# Mutations in an antibody Fv directed at a protease inhibitor I42 family protein

The target was a protease inhibitor I42 family protein from Pseudomonadota.

Target sequence: MLIVSVGVPFDVPLNSTPTTGYLWELPSSPVGVELLGSDFKQGPAAAMGDGGTQVFHLRANTSGSYKLNFQLKRRWESTPIETMEVEVKTRN

Starting Fv, numbered sequentially along each chain: VH: QVQLVQSGAEVKKPGASVKVSCKASGYTFTDYFINWMRQAPGQGLEWMGWIDPYNGLKKYADKFQGRVTFTLDTSISTAYMELSRLRSDDTAVYYCARWNFRNRSADYWGQGTLVTVSS VL: DVVMTQSPLSLPVTLGQPASISCRSSQSLLGSDGNNYLHWYLQKPGQSPQLLIYKASNRYSGVPDRFSGSGSGTDFTLKISRVEAEDVGVYYCMQSRPYSSTFGQGTKLEIK

This is the structural model for those sequences.
Amino acid sequence: MLIVSVGVPFDVPLNSTPTTGYLWELPSSPVGVELLGSDFKQGPAAAMGDGGTQVFHLRANTSGSYKLNFQLKRRWESTPIETMEVEVKTRN
Amino acid sequence: QVQLVQSGAEVKKPGASVKVSCKASGYTFTDYFINWMRQAPGQGLEWMGWIDPYNGLKKYADKFQGRVTFTLDTSISTAYMELSRLRSDDTAVYYCARWNFRNRSADYWGQGTLVTVSS
Amino acid sequence: DVVMTQSPLSLPVTLGQPASISCRSSQSLLGSDGNNYLHWYLQKPGQSPQLLIYKASNRYSGVPDRFSGSGSGTDFTLKISRVEAEDVGVYYCMQSRPYSSTFGQGTKLEIK
């Protein structure tokens, strides 16, 4: 559960291996939540491992409770190998 | 047939910026990363980073972080590389290449774009 | 970053004789899937680089079988069983761990 402020961008970090083609996707954003973009970040231990972090930048434009359903897949494949539900609730 | 066609040679002064284009054809542009490399005259290849045309995700090599920007125009299947605050040691041939995820290597390369930085 | 070191940097070879190029990496290129993410490119004079060998030992489409790659972990070798005139150019190894790539310095192959 993430607690966020309306109009204030927030981040969802998810691990992936982009050069293998496995990337997290947010196929649809709930009404009231805007996907602003995404970045790839290499953490301090990334040189020793095969993964890194996709960081999704989002913003809730209206107050409410939302479920973000991310899928880890290759873009040419229809079935994800992993899914992640992130719950987001706006504060007063 | 897969092709990557780059923009023409450029001559720039120190402190300026350059923007090189890379137009892809013969495949689905959004299915493959675009990598950027450069090669200074008489020297070896240097990797600059990649961009994912599907979602705009990108990685810059540490050496270029803060000076390089990768952008896209997916409507014309084109990737761009912009390098700012040019120095004389940025004189090089700049290449774009398509990334093959199955073999994790760059399989098709553009013809190269010579950028000359001279005072 | 992963440092790639090639040897030799200059390789004069008699036409029809074998050639061997070594590439060493500062870190293991063996992925969790059991594949070595080390690739070989040839840049012929005046041309863009072309992929020869991917994942240490797999010949790319259209590459003659006189080219072979071997090695694992940190030590890799490209071999040409019989050098032909068209093999002249600069050979690069490249690593492709999940975030970044780096190239070796290059090995210039010439017919002597």

All structures were predicted, and each outcome came from comparing computed interfaces, not from measurement.

## Serine in place of H:Trp99

Serine in place of H:Trp99, in CDR-H3, was predicted to be harmful. (H: and L: mark the antibody's heavy and light chains; target residues carry no prefix.) Neither the mutant nor the starting design could be placed reliably on the target, so contacts offered no explanation, although losing the broad indole ring may have removed useful packing surface. Tryptophan was retained.

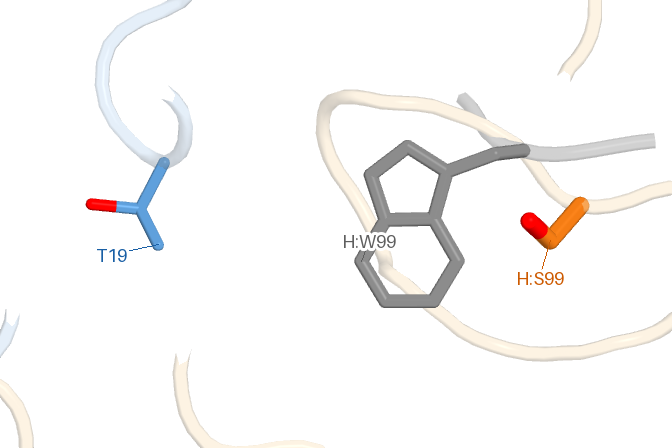
Serine (orange) in place of H:Trp99 (gray), with the target's Thr19 in blue. The close-ups each come from a single predicted structure, whose polar contacts are dashed; the text follows the consensus of the predictions, so the two can differ.

## Leucine in place of H:Tyr54

Leucine in place of H:Tyr54, in CDR-H2, left computed binding about the same. The leucine lay against Arg75, whose long side chain offers nonpolar surface as well as charge. The tyrosine's partners in the starting design were uncertain, which prevented a direct comparison. The mutation was not kept.

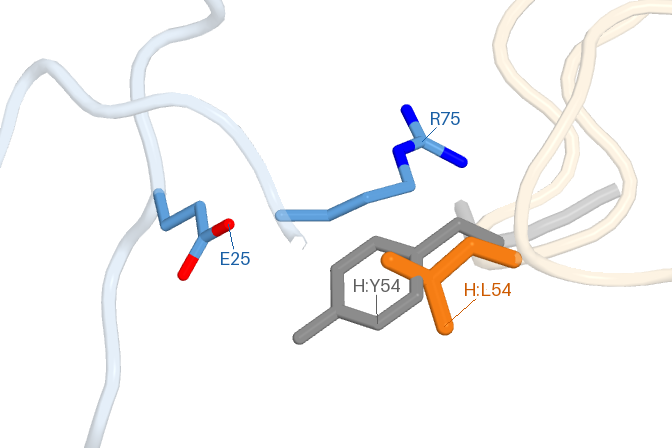
Leucine in place of H:Tyr54, with Glu25 and Arg75 of the target.

## Lysine in place of L:Pro98

In CDR-L3, lysine in place of L:Pro98 was predicted to be harmless but brought no gain. A rigid ring gave way to a flexible, positively charged chain, yet the binding geometry remained unresolved. The starting Fv was still the best design so far.

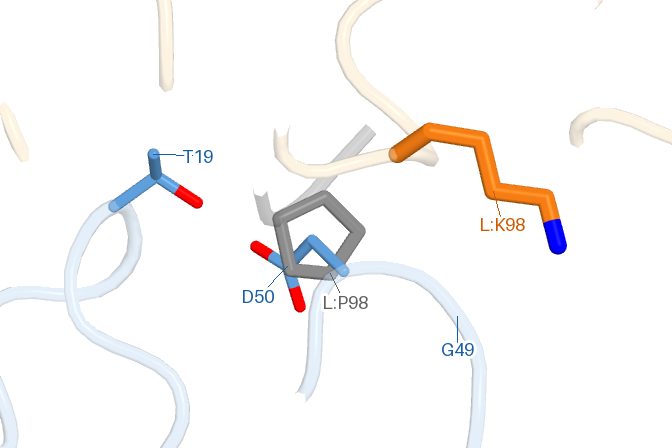
Lysine in place of L:Pro98, shown with Thr19, Gly49 and Asp50.

## Threonine in place of H:Leu57 and leucine in place of L:Arg97

The calculation disfavored threonine in place of H:Leu57 combined with leucine in place of L:Arg97. One mutation reduced hydrophobic surface in CDR-H2, and the other removed a positive charge from CDR-L3. With no dependable model of either complex, the loss could not be traced to a contact, and both were dropped.

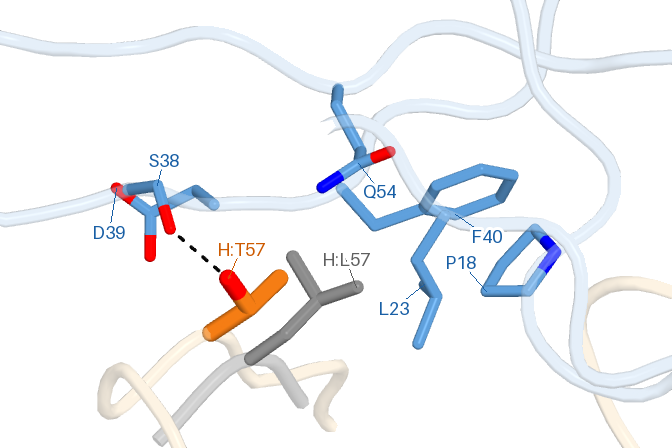
Threonine in place of H:Leu57, with target residues including Asp39, Phe40 and Gln54.

## Methionine in place of H:Asn55

Predicted affinity increased with methionine in place of H:Asn55. The Fv now took a defined position, with this CDR-H2 side chain resting on Leu23 and Phe56 in the target's strands. Such a hydrophobic patch probably suited a pliable thioether better than a short amide, which is costly to bury without hydrogen-bond partners. This mutant became the best design so far.

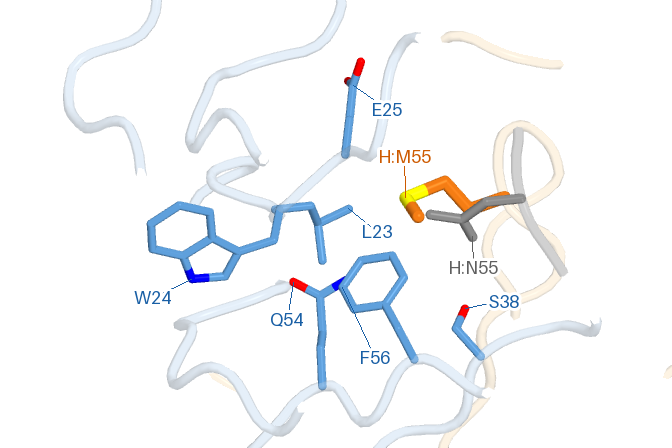
Methionine in place of H:Asn55, with Leu23, Phe56 and neighboring target residues.

## Glutamate in place of H:Tyr54

With glutamate in place of H:Tyr54, computed binding went down sharply. Tyrosine had lain against Arg75, whereas the mutant had no reliable placement. An acid might seem a natural partner for arginine, but Glu25 was also nearby and may have repelled it. Given the earlier tolerance of leucine, the position seemed to need packing surface more than charge. Tyrosine stayed.

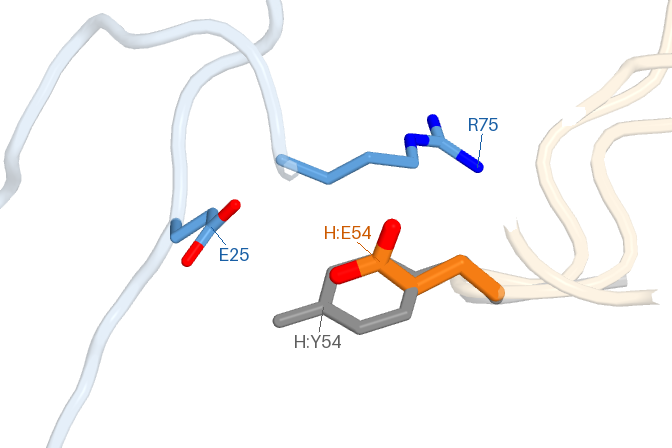
Glutamate in place of H:Tyr54, overlaid on the earlier design's pose, with Glu25 and Arg75.

## Phenylalanine in place of L:Tyr60 and L:Tyr99

A mutant with phenylalanine in place of both L:Tyr60 and L:Tyr99 was predicted to bind worse. The first position, in CDR-L2, made no consistent target contact with either residue. In CDR-L3, L:Phe99 kept the tyrosine's contacts with Phe40 and Gly51 but exchanged Gln42 for Pro18 and Gly52. That shift may have been unfavorable, though an indirect effect of L:Phe60 could not be excluded. Neither mutation was kept.

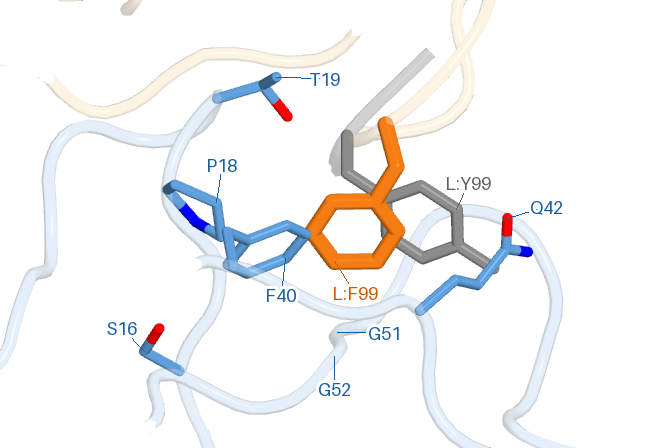
Phenylalanine in place of L:Tyr99, with target residues including Pro18, Phe40, Gln42 and Gly51.

## Glutamine in place of H:Arg104 and arginine in place of L:Tyr99

Glutamine in place of H:Arg104, together with arginine in place of L:Tyr99, was strongly disfavored by the calculation. H:Arg104 in CDR-H3 had touched the helical residues Thr19 and Thr20, while L:Tyr99 had met Phe40, Gln42 and Gly51. The mutant's geometry was uncertain. Shortening the first side chain or bringing a charge up to Phe40 could each have been costly, and the pair was discarded.

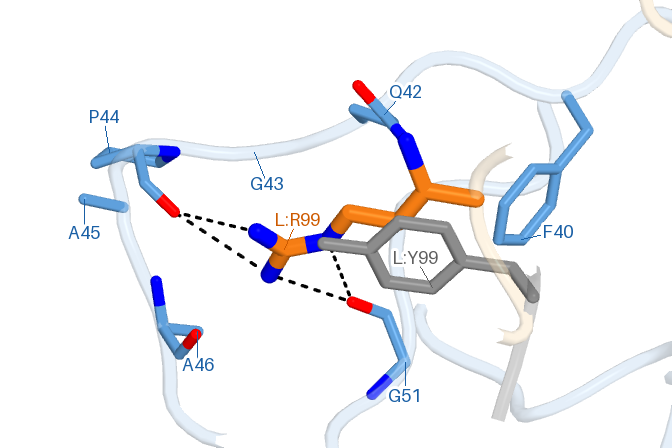
Arginine in place of L:Tyr99, with Phe40, the stretch from Gln42 to Ala46, and Gly51.

## Valine in place of H:Phe101

Valine in place of H:Phe101 was predicted to be very harmful. The CDR-H3 ring had spanned Thr19, Thr20, Gly21 and Trp76, and without it no convincing complex emerged. Valine is also hydrophobic, but its short, branched side chain probably could not bridge the helix and the loop bearing Trp76. Phenylalanine was retained.

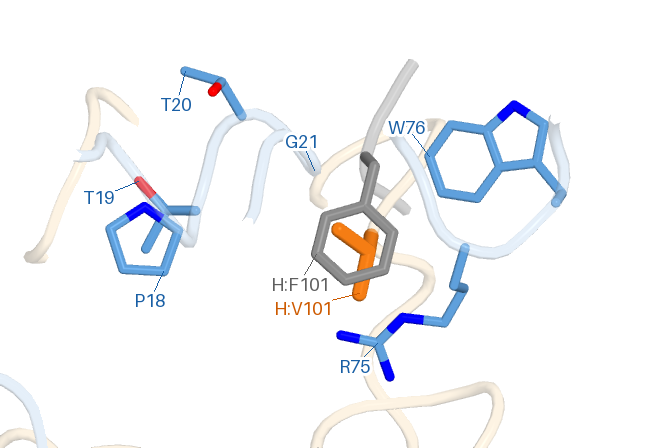
Valine in place of H:Phe101, with Pro18 through Gly21, Arg75 and Trp76.

## Glutamate in place of H:Met55 and glycine in place of L:Pro98

Predicted affinity decreased with glutamate in place of H:Met55 and glycine in place of L:Pro98. Methionine had covered Leu23 and Phe56, and proline had touched Asp50; the mutant's contacts could not be established. A carboxylate would be a poor match for the hydrophobic patch, and glycine could have loosened CDR-L3, but this mutant did not separate the two effects. It was set aside.

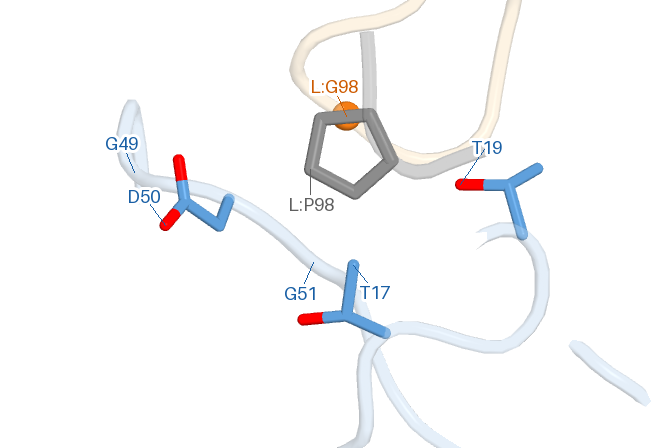
Glycine in place of L:Pro98, with Thr17, Thr19 and Gly49 through Gly51.

## Tryptophan in place of H:Asp52

Tryptophan in place of H:Asp52 sent computed binding steeply down. The CDR-H2 aspartate had formed a salt bridge with Arg75, and the mutant no longer settled into a clear position. Loss of the charge pair, crowding by the much larger ring, or both were plausible causes. Aspartate stayed.

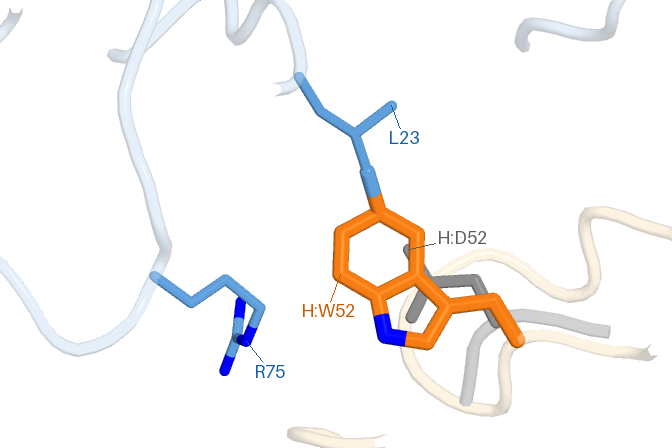
Tryptophan in place of H:Asp52, shown with Leu23 and Arg75.

## Methionine in place of H:Phe101

Methionine in place of H:Phe101 was predicted to be harmless. It kept contact with Trp76 and reached Arg75, while leaving Thr19, Thr20 and Gly21. Elsewhere, H:Phe33 and H:Trp50 lost Pro18, and H:Met55 traded Phe56 for Glu25, Leu35 and a backbone hydrogen bond with Ser38. Unlike valine, a long nonpolar chain apparently supported an alternative fit of similar quality. With no net gain, it was not carried forward.

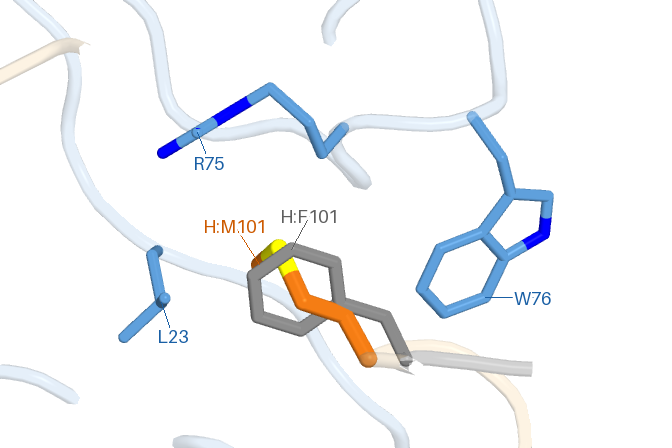
Methionine in place of H:Phe101, with the earlier binder overlaid on the new pose and Leu23, Arg75 and Trp76 drawn.

## Serine in place of H:Thr30 and isoleucine in place of H:Leu57

Predicted affinity hardly moved with serine in place of H:Thr30 and isoleucine in place of H:Leu57. In CDR-H1, serine preserved the backbone hydrogen bond with Arg75, suggesting that threonine's methyl group was dispensable. Isoleucine still met Asp39 and Phe40 but missed Gln54, and H:Met55 slipped off Phe56. These conservative mutations seemed to leave enough packing intact, but neither was adopted.

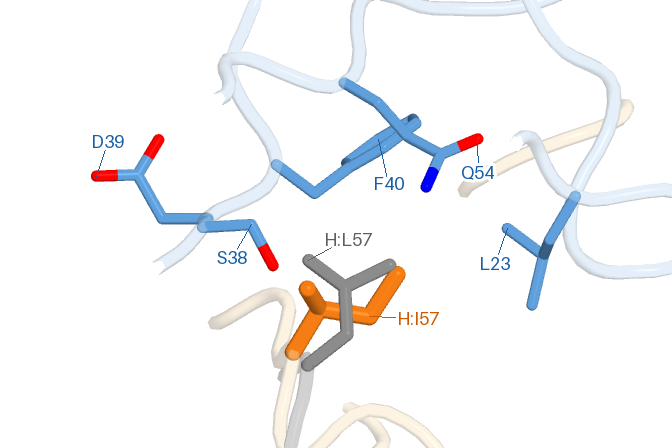
Isoleucine in place of H:Leu57, with Leu23, Ser38 through Phe40, and Gln54.

## Glutamine in place of H:Thr30 and H:Asp52

The mutant with glutamine in place of both H:Thr30 and H:Asp52 was predicted to bind far worse. Both original residues had held Arg75, by a backbone hydrogen bond and a salt bridge respectively, and the new complex was poorly defined. Losing the aspartate's charge was the likelier cause, in keeping with the tryptophan mutant, although H:Gln30 may have contributed. The pair was dropped.

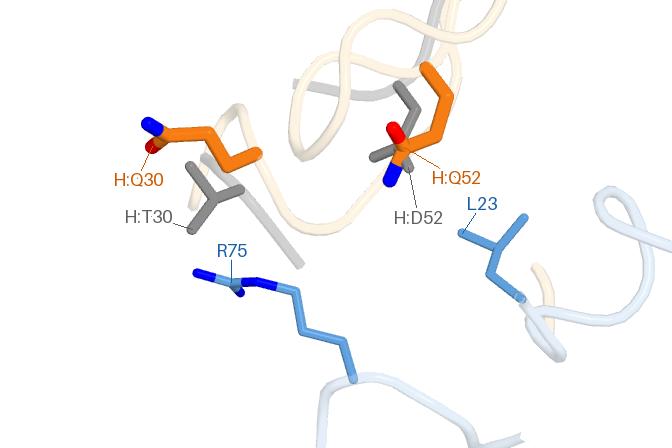
Glutamine in place of H:Thr30 and H:Asp52, with Leu23 and Arg75.

## Leucine in place of H:Phe33 and glutamine in place of H:Phe101

The calculation heavily disfavored leucine in place of H:Phe33 paired with glutamine in place of H:Phe101. The CDR-H1 ring had covered Pro18, Thr19 and Leu23, and the CDR-H3 ring had covered Thr19 through Gly21 and Trp76. No trustworthy arrangement remained. Smaller or more polar side chains probably enclosed the helix less well, though each mutation's share was unknown. Both rings were kept.

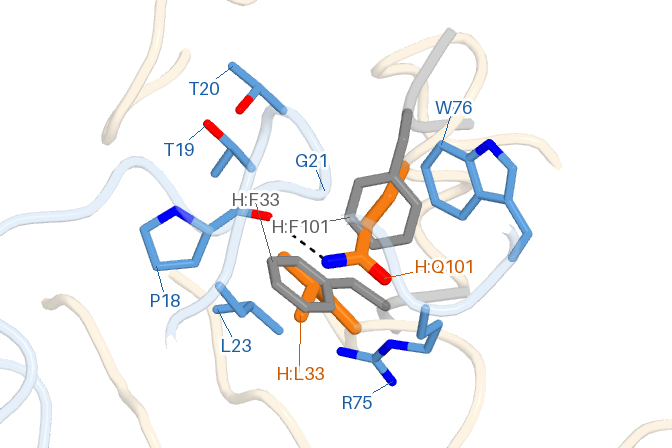
Leucine in place of H:Phe33 and glutamine in place of H:Phe101, with Pro18 through Gly21, Leu23, Arg75 and Trp76.

## Asparagine in place of H:Asp31

Computed binding was essentially unchanged by asparagine in place of H:Asp31. This CDR-H1 aspartate had only grazed Arg75; asparagine brushed Arg75 and Trp76, while H:Met55 lost contact with Phe56. Unlike H:Asp52, this acid had formed no salt bridge, which may explain why its charge was expendable. The mutation was not taken forward.

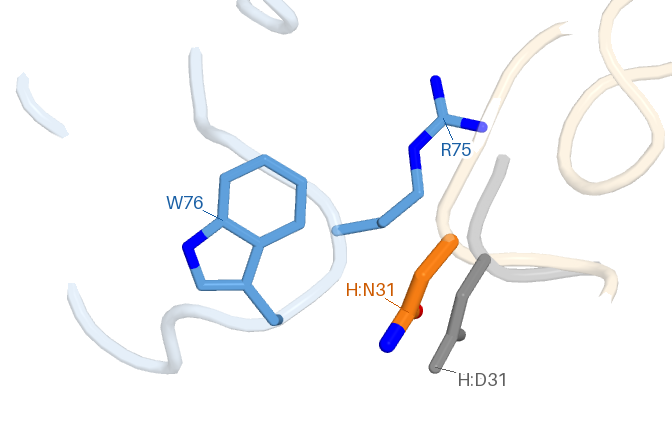
Asparagine in place of H:Asp31, shown with Arg75 and Trp76.

## Valine in place of L:Tyr99

Valine in place of L:Tyr99 was predicted to be helpful. It met Phe40, Gln42 and Gly51 just as tyrosine had, so its partners alone did not explain the gain. A compact nonpolar side chain may have let CDR-L3 sit more comfortably against the target, a reading compatible with the poorer double mutants bearing phenylalanine or arginine here. This became the best design so far, carrying H:Met55 and L:Val99.

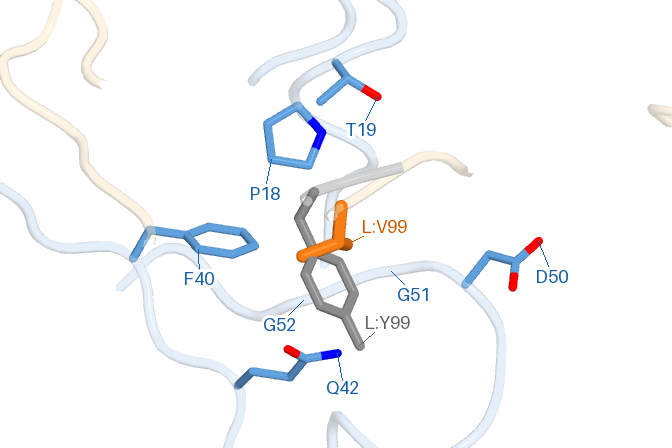
Valine in place of L:Tyr99, with target residues including Phe40, Gln42 and Gly51.

## Valine in place of H:Lys58 and glycine in place of L:Pro98

Predicted affinity increased greatly with valine in place of H:Lys58 and glycine in place of L:Pro98. The CDR-H2 position only skimmed Phe40, before and after. With L:Val99 beside it, proline had touched Thr17 and Asp50 and hydrogen-bonded through its backbone to Thr19. Glycine kept a backbone bond to Thr19 but lost the packing and the bond between the two main chains. Meanwhile H:Arg104 gained a hydrogen bond to Thr19, and H:Phe33 lost Leu23.

A more flexible CDR-L3 may have improved the fit around Thr19, but neither mutation could be credited alone. The same glycine had appeared in the disfavored mutant with H:Glu55, which cast suspicion on that glutamate, although the neighboring light-chain residue had also differed. Both new mutations were kept.

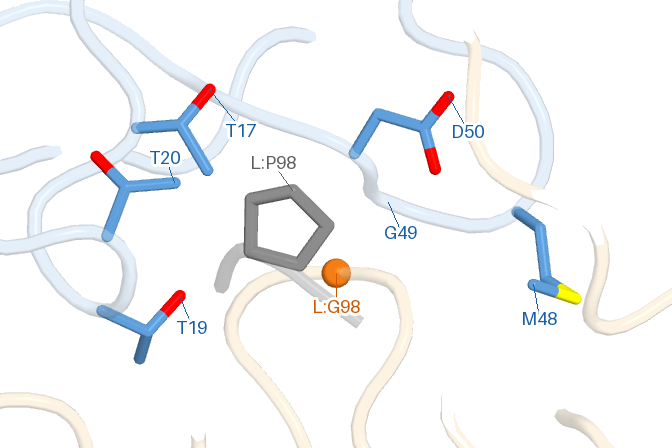
Glycine in place of L:Pro98, with Thr17, Thr19, Thr20 and Met48 through Asp50.

## The final design and what the target favored

The best design overall carried H:Met55, H:Val58, L:Gly98 and L:Val99. It had a confidently modelled interface and was predicted to bind far better than the starting Fv.

Final sequence: VH: QVQLVQSGAEVKKPGASVKVSCKASGYTFTDYFINWMRQAPGQGLEWMGWIDPYMGLVKYADKFQGRVTFTLDTSISTAYMELSRLRSDDTAVYYCARWNFRNRSADYWGQGTLVTVSS VL: DVVMTQSPLSLPVTLGQPASISCRSSQSLLGSDGNNYLHWYLQKPGQSPQLLIYKASNRYSGVPDRFSGSGSGTDFTLKISRVEAEDVGVYYCMQSRGVSSTFGQGTKLEIK

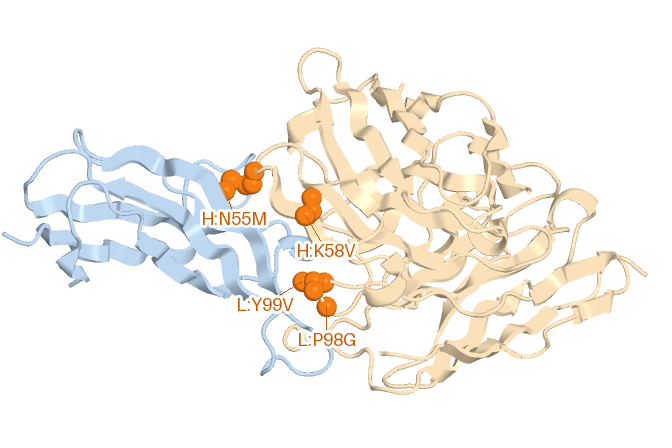
The final complex, with the target pale blue, the Fv pale orange and the side chains that differ from the start as orange spheres.

The predictions favored large nonpolar side chains around the helix from Pro18 to Thr20, supplied by H:Phe33, H:Trp50, H:Trp99 and H:Phe101. Within that enclosure, Thr19 formed hydrogen bonds with H:Trp99, H:Arg104 and L:Gly98. Methionine could stand in for H:Phe101, but the shorter valine could not.

At Arg75, they favored a salt bridge from H:Asp52, a backbone hydrogen bond from H:Thr30 and an uncharged packing residue such as H:Tyr54. The strands were best matched by hydrophobic side chains: H:Met55 on Leu23 and Phe56, and H:Leu57 and the compact L:Val99 on Phe40. L:Arg97 added a salt bridge to Asp50, while H:Val58 and L:Gly98 were favored as a pair.

The calculation disfavored small side chains in place of the CDR-H3 aromatics, both tested replacements of H:Asp52, and glutamate in place of H:Tyr54. On the less direct evidence of double mutants, it also argued against putting charges on the hydrophobic surfaces around Leu23 and Phe40.